# Fitting a nanobody to immunity protein 35

A site that mixes acidic side chains, nonpolar patches and exposed backbone poses a chemical problem: a binder must cover the greasy surface without burying polar groups unpaired. Here the site belonged to immunity protein 35 of an Actinomycetes polymorphic toxin system, and the binder was a nanobody.

Target: MSGASPSPAQQRLIDVGVAYWRRMVSEEAPLGVELLPDDDAVVVSHAVRGGGRIYVAADESVLFAGSGAPPHEAIEVFRSGRRTPPEQFRPRDGRR

Starting nanobody: QVQLVESGGGLVQAGGSLRLSCTASGRGFILQKMAWFRQAPGKERDRVSAISASSGSTWYHDSVKGRFTISRDNAKNTVYLQMNSLKPEDTAVYYCAALALKLGTKLWLELYWGQGTQVTVSS

The predicted pose of the binder on its target:
């Protein structure tokens, strides 16, 4: 059941994932959210064909998984503790 | 759905102050972030300031740091932009924006915009 309201802790993790997405996509890009309570985590996805996923851990570290990574494989990489260095989340072309 | 209503714009002399407010209303959502944008004639809309509803963290464009302060009142679902030391280049239509998590079978983040309020700073 995916209709549960996020807790305050989960809301903070969603905010982190959104901030990382906004480094790469426009303010109006559609984003979806999935709660991962068993992992104390959330996923923020760019909700377009070919969009990726950002997994946000409880310590606010993140893992980016491109659309070519099956979700069942990406979650296992996330659970192993692998993370994406923050500097790899680059702004879109053009400075604001 | 979320409706945003801005107020507080007007005409002010350079060096003066204005306080903008934006109230969000609606059902079935959680606010994640609120922000102010501005658009001067012939220019693209620029982000001015933002505040996270979950953490209270703030962000300011370099051109307004030290002069503008964003704040929120969670009890009123309202965000404010206190604008001090106003300059003619601050003249623009100011838009409130809200990133809301729409609750339902699936969770979606949607961006909502207000109608805008004019700020004019005369020299």
């Amino acid at each position: 059941m995916s209709g549960a309201s996020p807790s305050p802790a989960q809301q903070r993790l969603i905010d982190v994932g959104v901030a990382y997405w906004r480094r790469m996509v426009s303010e109006e890009a559609p984003l979806g959210v999935e709660l991962l309570p068993d992992d104390d985590a959330v996923v923020v996805s760019h909700a377009v064909r070919g969009g990726g996923r950002i997994y946000v851990a409880a310590d606010e570290s993140v893992l980016f998984a491109g659309s070519g990574a099956p979700p069942h494989e990406a979650i296992e990489v996330f659970r192993s503790g692998r993370r994406t260095p923050p500097e790899q989340f680059r702004p879109r072309d053009g400075r604001r | 759905q979320v409706q945003l209503v801005e107020s507080g714009g007007g005409l002010v002399q350079a060096g003066g102050s204005l306080r903008l407010s934006c109230t969000a209303s609606g059902r079935g959502f959680i606010l994640q972030k609120m922000a102010w944008f501005r658009q001067a004639p012939g220019k693209e809309r620029d982000r001015v300031s933002a505040i996270s509803a979950s953490s209270g963290s703030t962000w300011y464009h370099d051109s307004v740091k030290g002069r503008f302060t964003i704040s929120r009142d969670n009890a009123k679902n309202t965000v404010y932009l206190q604008m001090n030391s106003l300059k003619p280049e601050d003249t623009a239509v100011y838009y409130c924006a809200a990133l809301a998590l729409k609750l339902g079978t699936k969770l979606w983040l949607e961006l909502y915009w207000g109608q805008g309020t004019q700020v004019t700073v005369s020299s």

Every structure and binding verdict here came from computation, not experiment. Numbering is sequential along each chain, with no antibody scheme.

Initially, the nanobody's third binding loop, CDR3, lay along target strand residues L31 to L35. CDR1 and CDR2 met the target helix around Q11 and D15, while framework residue R47 paired with target E27. A script made each mutant from the working design, the best one so far.

## The strand and the neighboring helix

With W to M at position 108, the binder was expected to bind more tightly. This CDR3 tryptophan had rested against target G32 and A47, whereas methionine kept only G32. A flexible chain may have fitted the strand more easily, though the contacts alone did not explain the gain. The edit entered the working design.

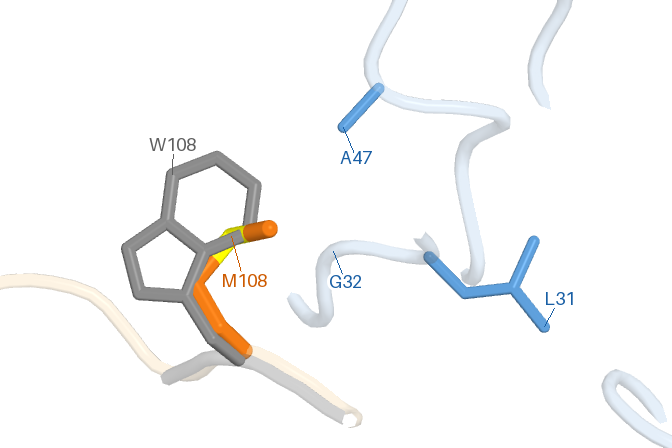
W to M at position 108 near target L31, G32 and A47, with the old side chain gray, the new orange and target residues blue. Dashes in these pictures mark polar contacts in a single prediction; the text counts only contacts that most of the models share.

For L to P at position 107, the prediction was reduced binding. The backbone hydrogen bond to target V33 survived, but leucine's packing against V33 and L35 vanished. Proline's compact ring probably could not reach that nonpolar patch.

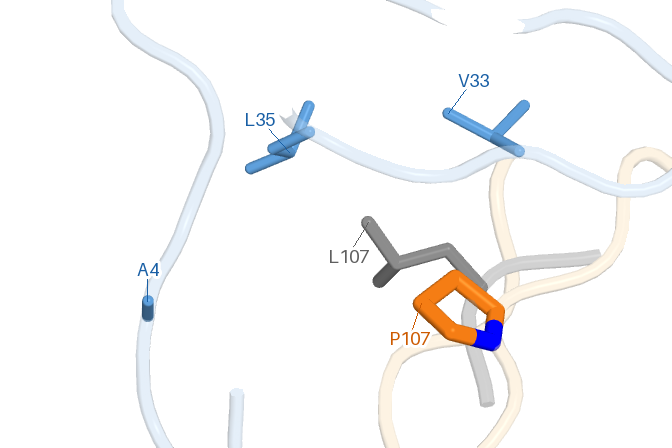
L to P at position 107, beside target V33 and L35.

S to D at position 55 seemed to leave predicted affinity about the same. This CDR2 serine had only grazed target R12 and D15, and aspartate merely brushed R12, forming no salt bridge. Serine stayed.

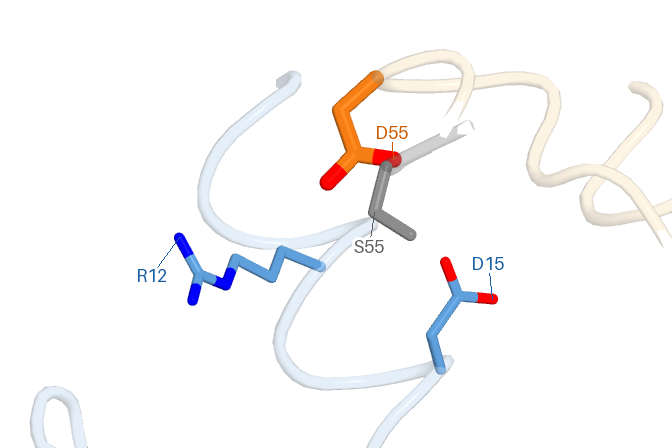
S to D at position 55, near target R12 and D15.

When the binder took on L to D at position 107, its modelled engagement was severely impaired. The mutant could not be placed reliably on the target. Burying a carboxylate against target V33 and L35 would presumably strip away its water without supplying a polar partner.

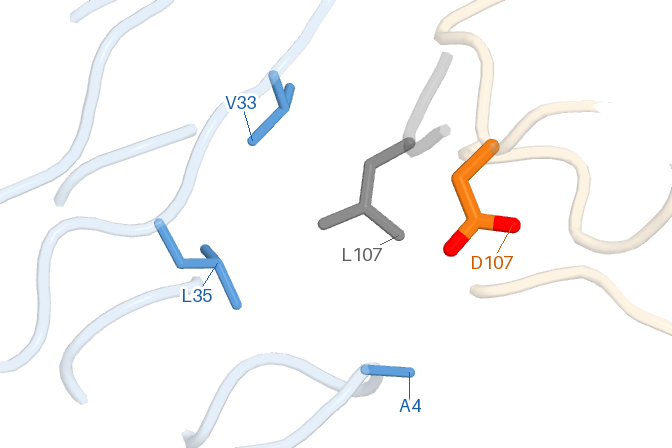
L to D at position 107, overlaid on the earlier pose beside target V33 and L35.

With L to Q at position 103 and L to F at position 107, the binder was expected to bind far less tightly. In CDR3, Q103 turned a glancing contact into a hydrogen bond with target S5, and F107 kept leucine's contacts while adding target P6. These apparent gains left the decline unexplained.

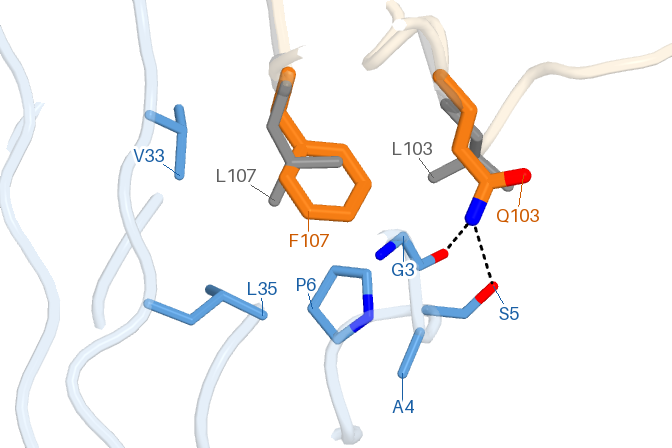
L to Q at position 103 and L to F at position 107, near target S5, P6, V33 and L35.

The prediction for L to E at position 107 plus L to W at position 109 was sharply reduced binding. No dependable complex emerged. Both leucines had combined nonpolar packing with backbone bonding to the target strand, so added charge, added bulk or both may have dislodged CDR3.

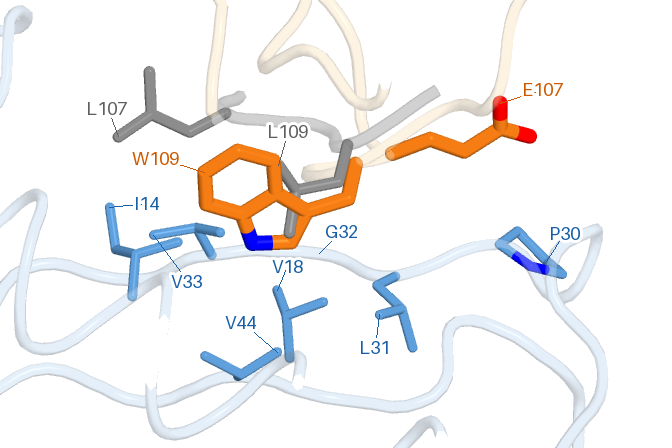
L to E at position 107 and L to W at position 109, superimposed on the earlier pose near target I14, L31 and V33.

## The helix and the acidic loop

Q to Y at position 32 with L to H at position 111 seemed to diminish computed affinity greatly. The mutant's placement was uncertain. CDR1's Q32 had bonded to the backbone of target Q11 and leaned on I14, while CDR3's L111 had lain against target E27. Either new ring might have fitted poorly.

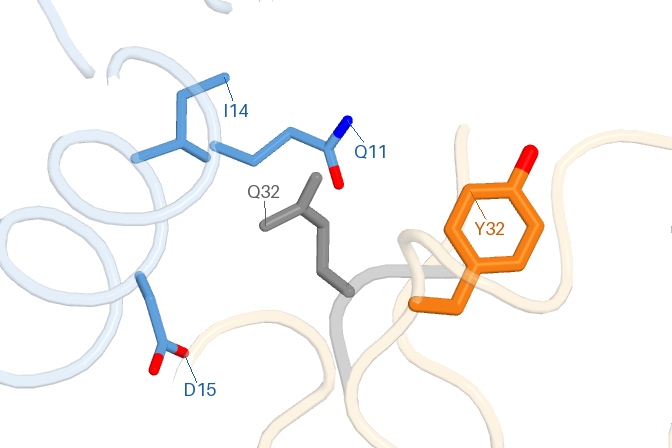
Q to Y at position 32, laid onto the earlier pose beside target Q11, I14 and D15.

Once the binder carried Q to E at position 32 alone, its predicted engagement was badly impaired. Glutamate still touched target I14, but lost the bond to Q11 and sat near negatively charged D15. The two side chains are similar in shape, which pointed to charge repulsion and the loss of glutamine's hydrogen bond donor. Binder R47 also came near a like charge, target R22.

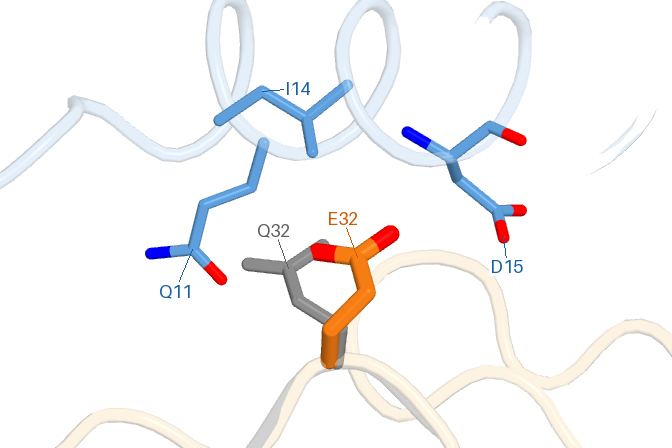
Q to E at position 32, with target Q11, I14 and D15.

With S to I at position 54 and L to F at position 99, much weaker binding was expected. CDR2's I54 kept target Q11 and also pressed against D15, while CDR3's residue 99 shifted from target V18 to E27. Binder Q32 lost its helix contacts, and framework F37 left E27. Covering carboxylates with nonpolar groups may have been costly.

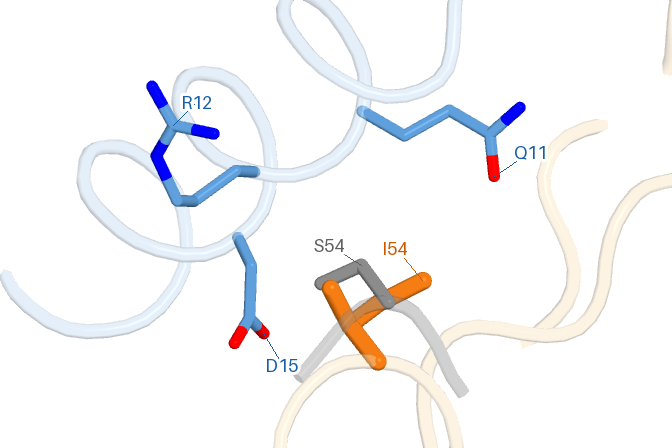
S to I at position 54, near target Q11, R12 and D15.

For Q to L at position 32, S to D at position 55 and L to Y at position 109, the forecast was greatly reduced binding. No trustworthy arrangement was found. Since D55 alone had been neutral, suspicion fell on removing the amide at 32 or crowding the target strand at 109.

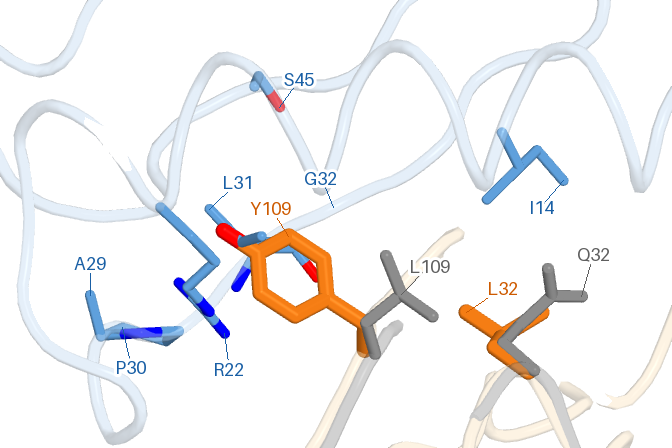
Q to L at position 32 and L to Y at position 109, overlaid on the earlier pose near target I14, R22 and L31.

Together, I to V at position 30, L to Y at position 99 and L to M at position 111 seemed to enhance predicted affinity. Y99 left target V18 for E27, as phenylalanine had, but could hydrogen bond to it through its hydroxyl. M111 moved from target E27 to E28, and CDR1's V30 only skimmed target P6, where isoleucine had packed.

Elsewhere, binder L103 settled against target S5 and binder L109 against V18. Binder Q32 traded its earlier contacts for a bond to D15, and F37 left E27. The tyrosine bond was a plausible contributor, although no edit was tested alone. All three joined the working design.

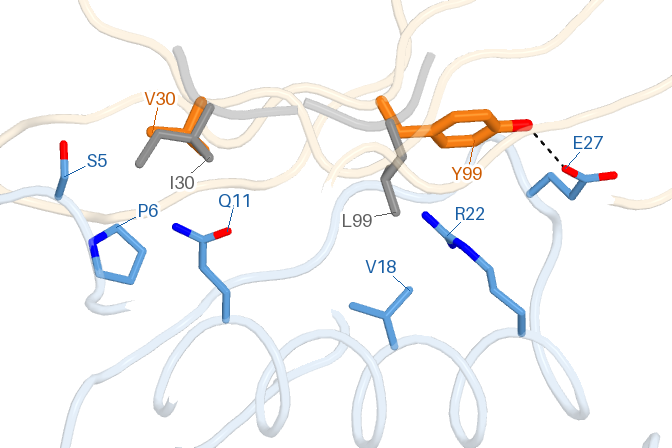
I to V at position 30 and L to Y at position 99, with target P6, V18 and E27.

## The strand and the amino-terminal loop

When the binder acquired L to V at position 107, its modelled engagement fell steeply. Valine kept the backbone bond and packing with target V33 but lost L35, and binder L101 came away from target P6. Being nonpolar was apparently insufficient in a side chain one carbon smaller.

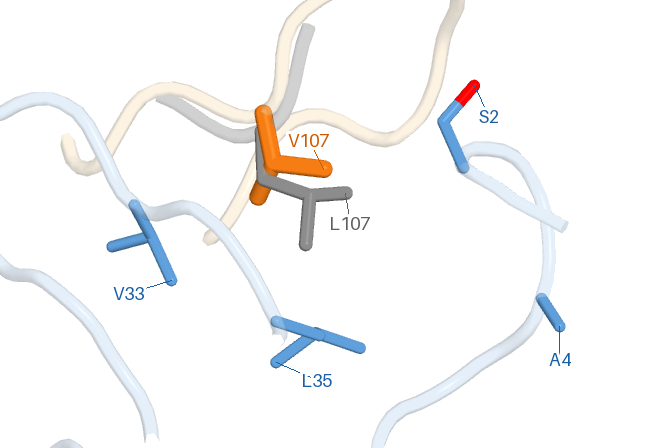
L to V at position 107, beside target V33 and L35.

With S to T at position 54, L to I at position 107 and L to M at position 109, the binder was expected to bind less tightly. Each kept its predecessor's contacts, and T54 added target Q11. Elsewhere, binder Q32 switched from target D15 to Q11, L101 left target P6, and target E27 lost its bond to Y99 while gaining a salt bridge to binder K33. These indirect shifts may have mattered, but no single cause stood out.

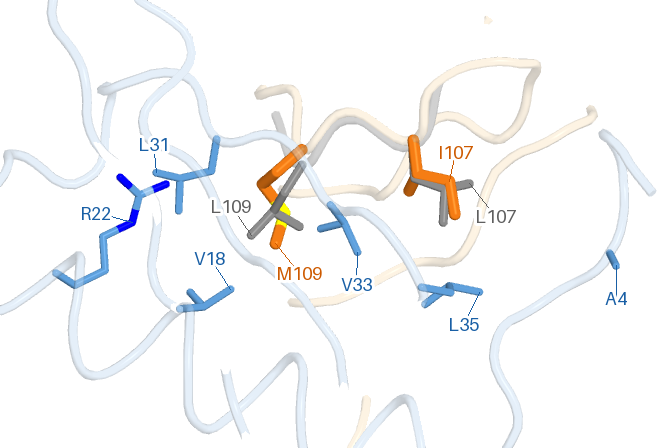
L to I at position 107 and L to M at position 109, near target V18, L31, V33 and L35.

The prediction for S to D at position 54, L to A at position 103 and T to I at position 105 was far weaker binding. The complex was poorly defined. S54 had hydrogen bonded to target D15, which aspartate would probably repel, and alanine may have surrendered leucine's packing against target S5. CDR3's T105 had scarcely reached target S2.

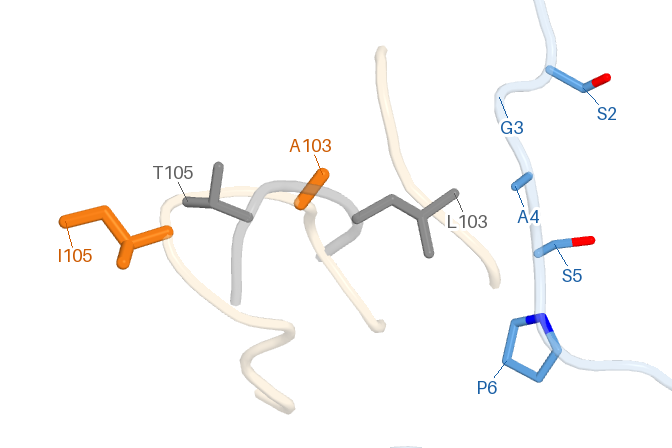
L to A at position 103 and T to I at position 105, along target S2 to P6.

Y to Q at position 99, with L to E at positions 103 and 107, seemed to diminish computed affinity drastically. No reliable binding geometry emerged. Glutamate at 107 probably suited the nonpolar patch no better than aspartate, though losing tyrosine at target E27 or leucine at target S5 could also have contributed.

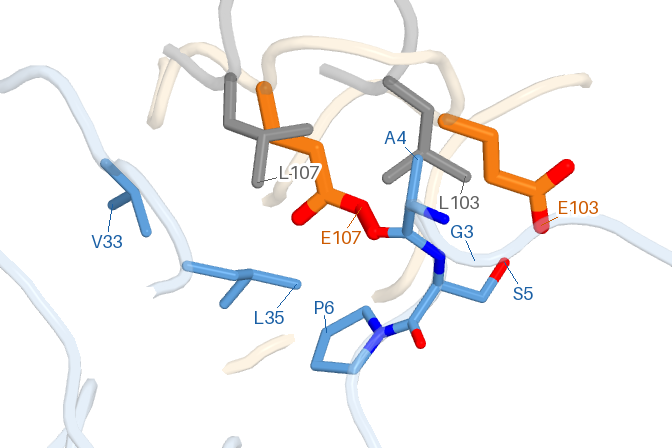
L to E at positions 103 and 107, near target S5, V33 and L35.

When the binder took on T to R at position 105 and L to I at position 107, its predicted engagement was enhanced. Arginine, like threonine, only grazed target S2, and isoleucine preserved leucine's contacts with target V33 and L35. Binder K33 gained a salt bridge to target E27, while L101 moved from target P6 and V33 to I14. The benefit may therefore have been indirect, and neither edit could be credited alone. Both were carried forward.

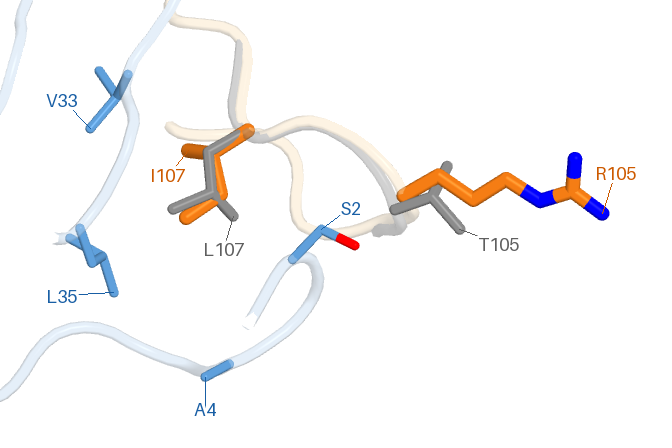
T to R at position 105 and L to I at position 107, with target S2, V33 and L35.

## The carboxylates of the helix and loop

With V to S at position 30, Q to F at position 32 and S to I at position 54, the binder was expected to bind far less tightly. Its position on the target became uncertain. V30 had been peripheral, but Q32 and S54 had hydrogen bonded to target D15. Their nonpolar replacements could not, a likely reason for the loss.

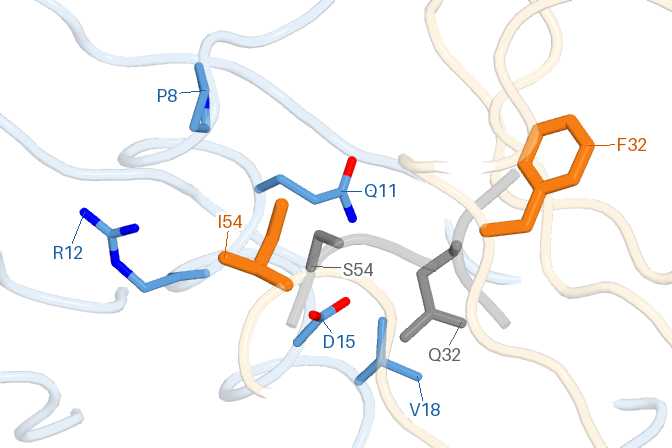
Q to F at position 32 and S to I at position 54, near target Q11, D15 and V18.

For S to G at position 52, the prediction was essentially unchanged binding. This CDR2 serine had by then only brushed target D15, and glycine made no lasting contact. Binder S54 also lost its bond to D15, suggesting that this bond was dispensable. The edit was not kept.

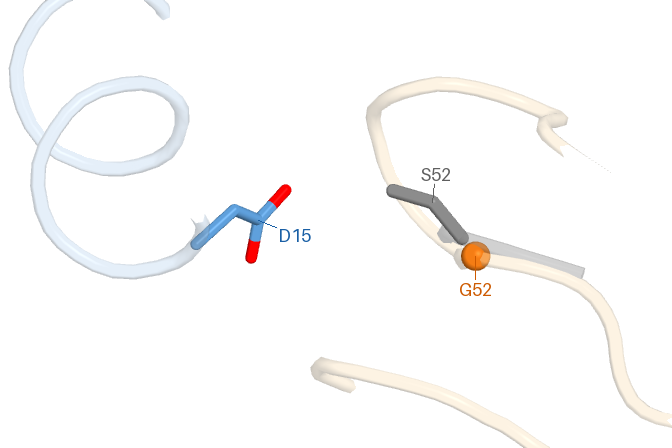
S to G at position 52, beside target D15.

Y to L at position 99, R to Q at position 105 and M to V at position 111 seemed to diminish modelled affinity greatly. The mutant had no convincing placement. Leucine could not reproduce tyrosine's bond to target E27, and valine may have fallen short of E28. R105 had offered little direct contact to lose.

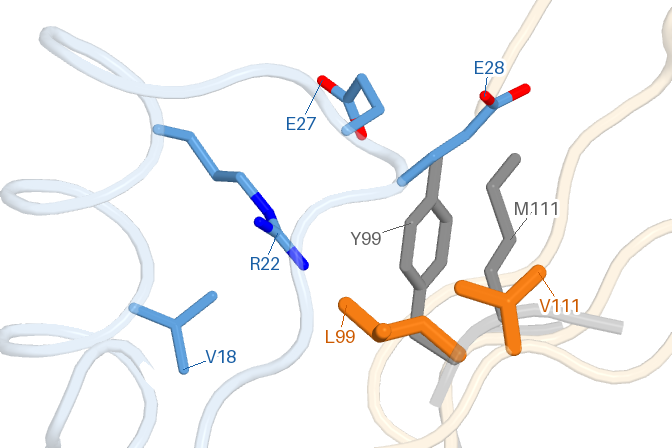
Y to L at position 99 and M to V at position 111, near target E27 and E28.

## What the target wants from a binder

The best design carried V30, Y99, R105, I107, M108 and M111, and was predicted to bind far better than the starting nanobody.

Final nanobody: QVQLVESGGGLVQAGGSLRLSCTASGRGFVLQKMAWFRQAPGKERDRVSAISASSGSTWYHDSVKGRFTISRDNAKNTVYLQMNSLKPEDTAVYYCAAYALKLGRKIMLEMYWGQGTQVTVSS

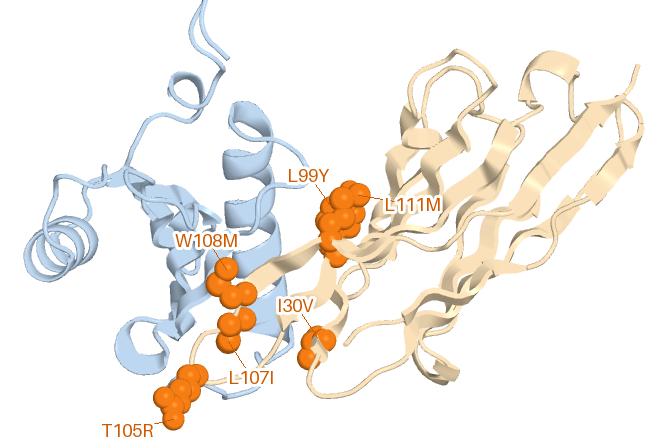
The final complex, with the target pale blue, the binder pale orange and side chains that differ from the start as orange spheres.

The predictions favored a CDR3 whose backbone bonded to target V33 and L31 through positions 107 and 109. Position 107 did best with leucine or isoleucine, which reached target L35. Proline, valine and aspartate each fared worse there, as did combinations containing phenylalanine or glutamate. Methionine was preferred to tryptophan at 108, and leucine remained the choice at 109, although alternatives came only alongside other edits.

Around the target's acids, the predictions favored polar partners: binder Q32 and a small polar residue at 54 facing D15, and binder Y99, K33 and R47 facing E27. Binder L101, L103 and M111 added packing, while positions 52 and 55 tolerated the single edits tried. The features to avoid were negative charge at 107 or close against target D15, and probably nonpolar groups covering a target carboxylate without offering it a hydrogen bond.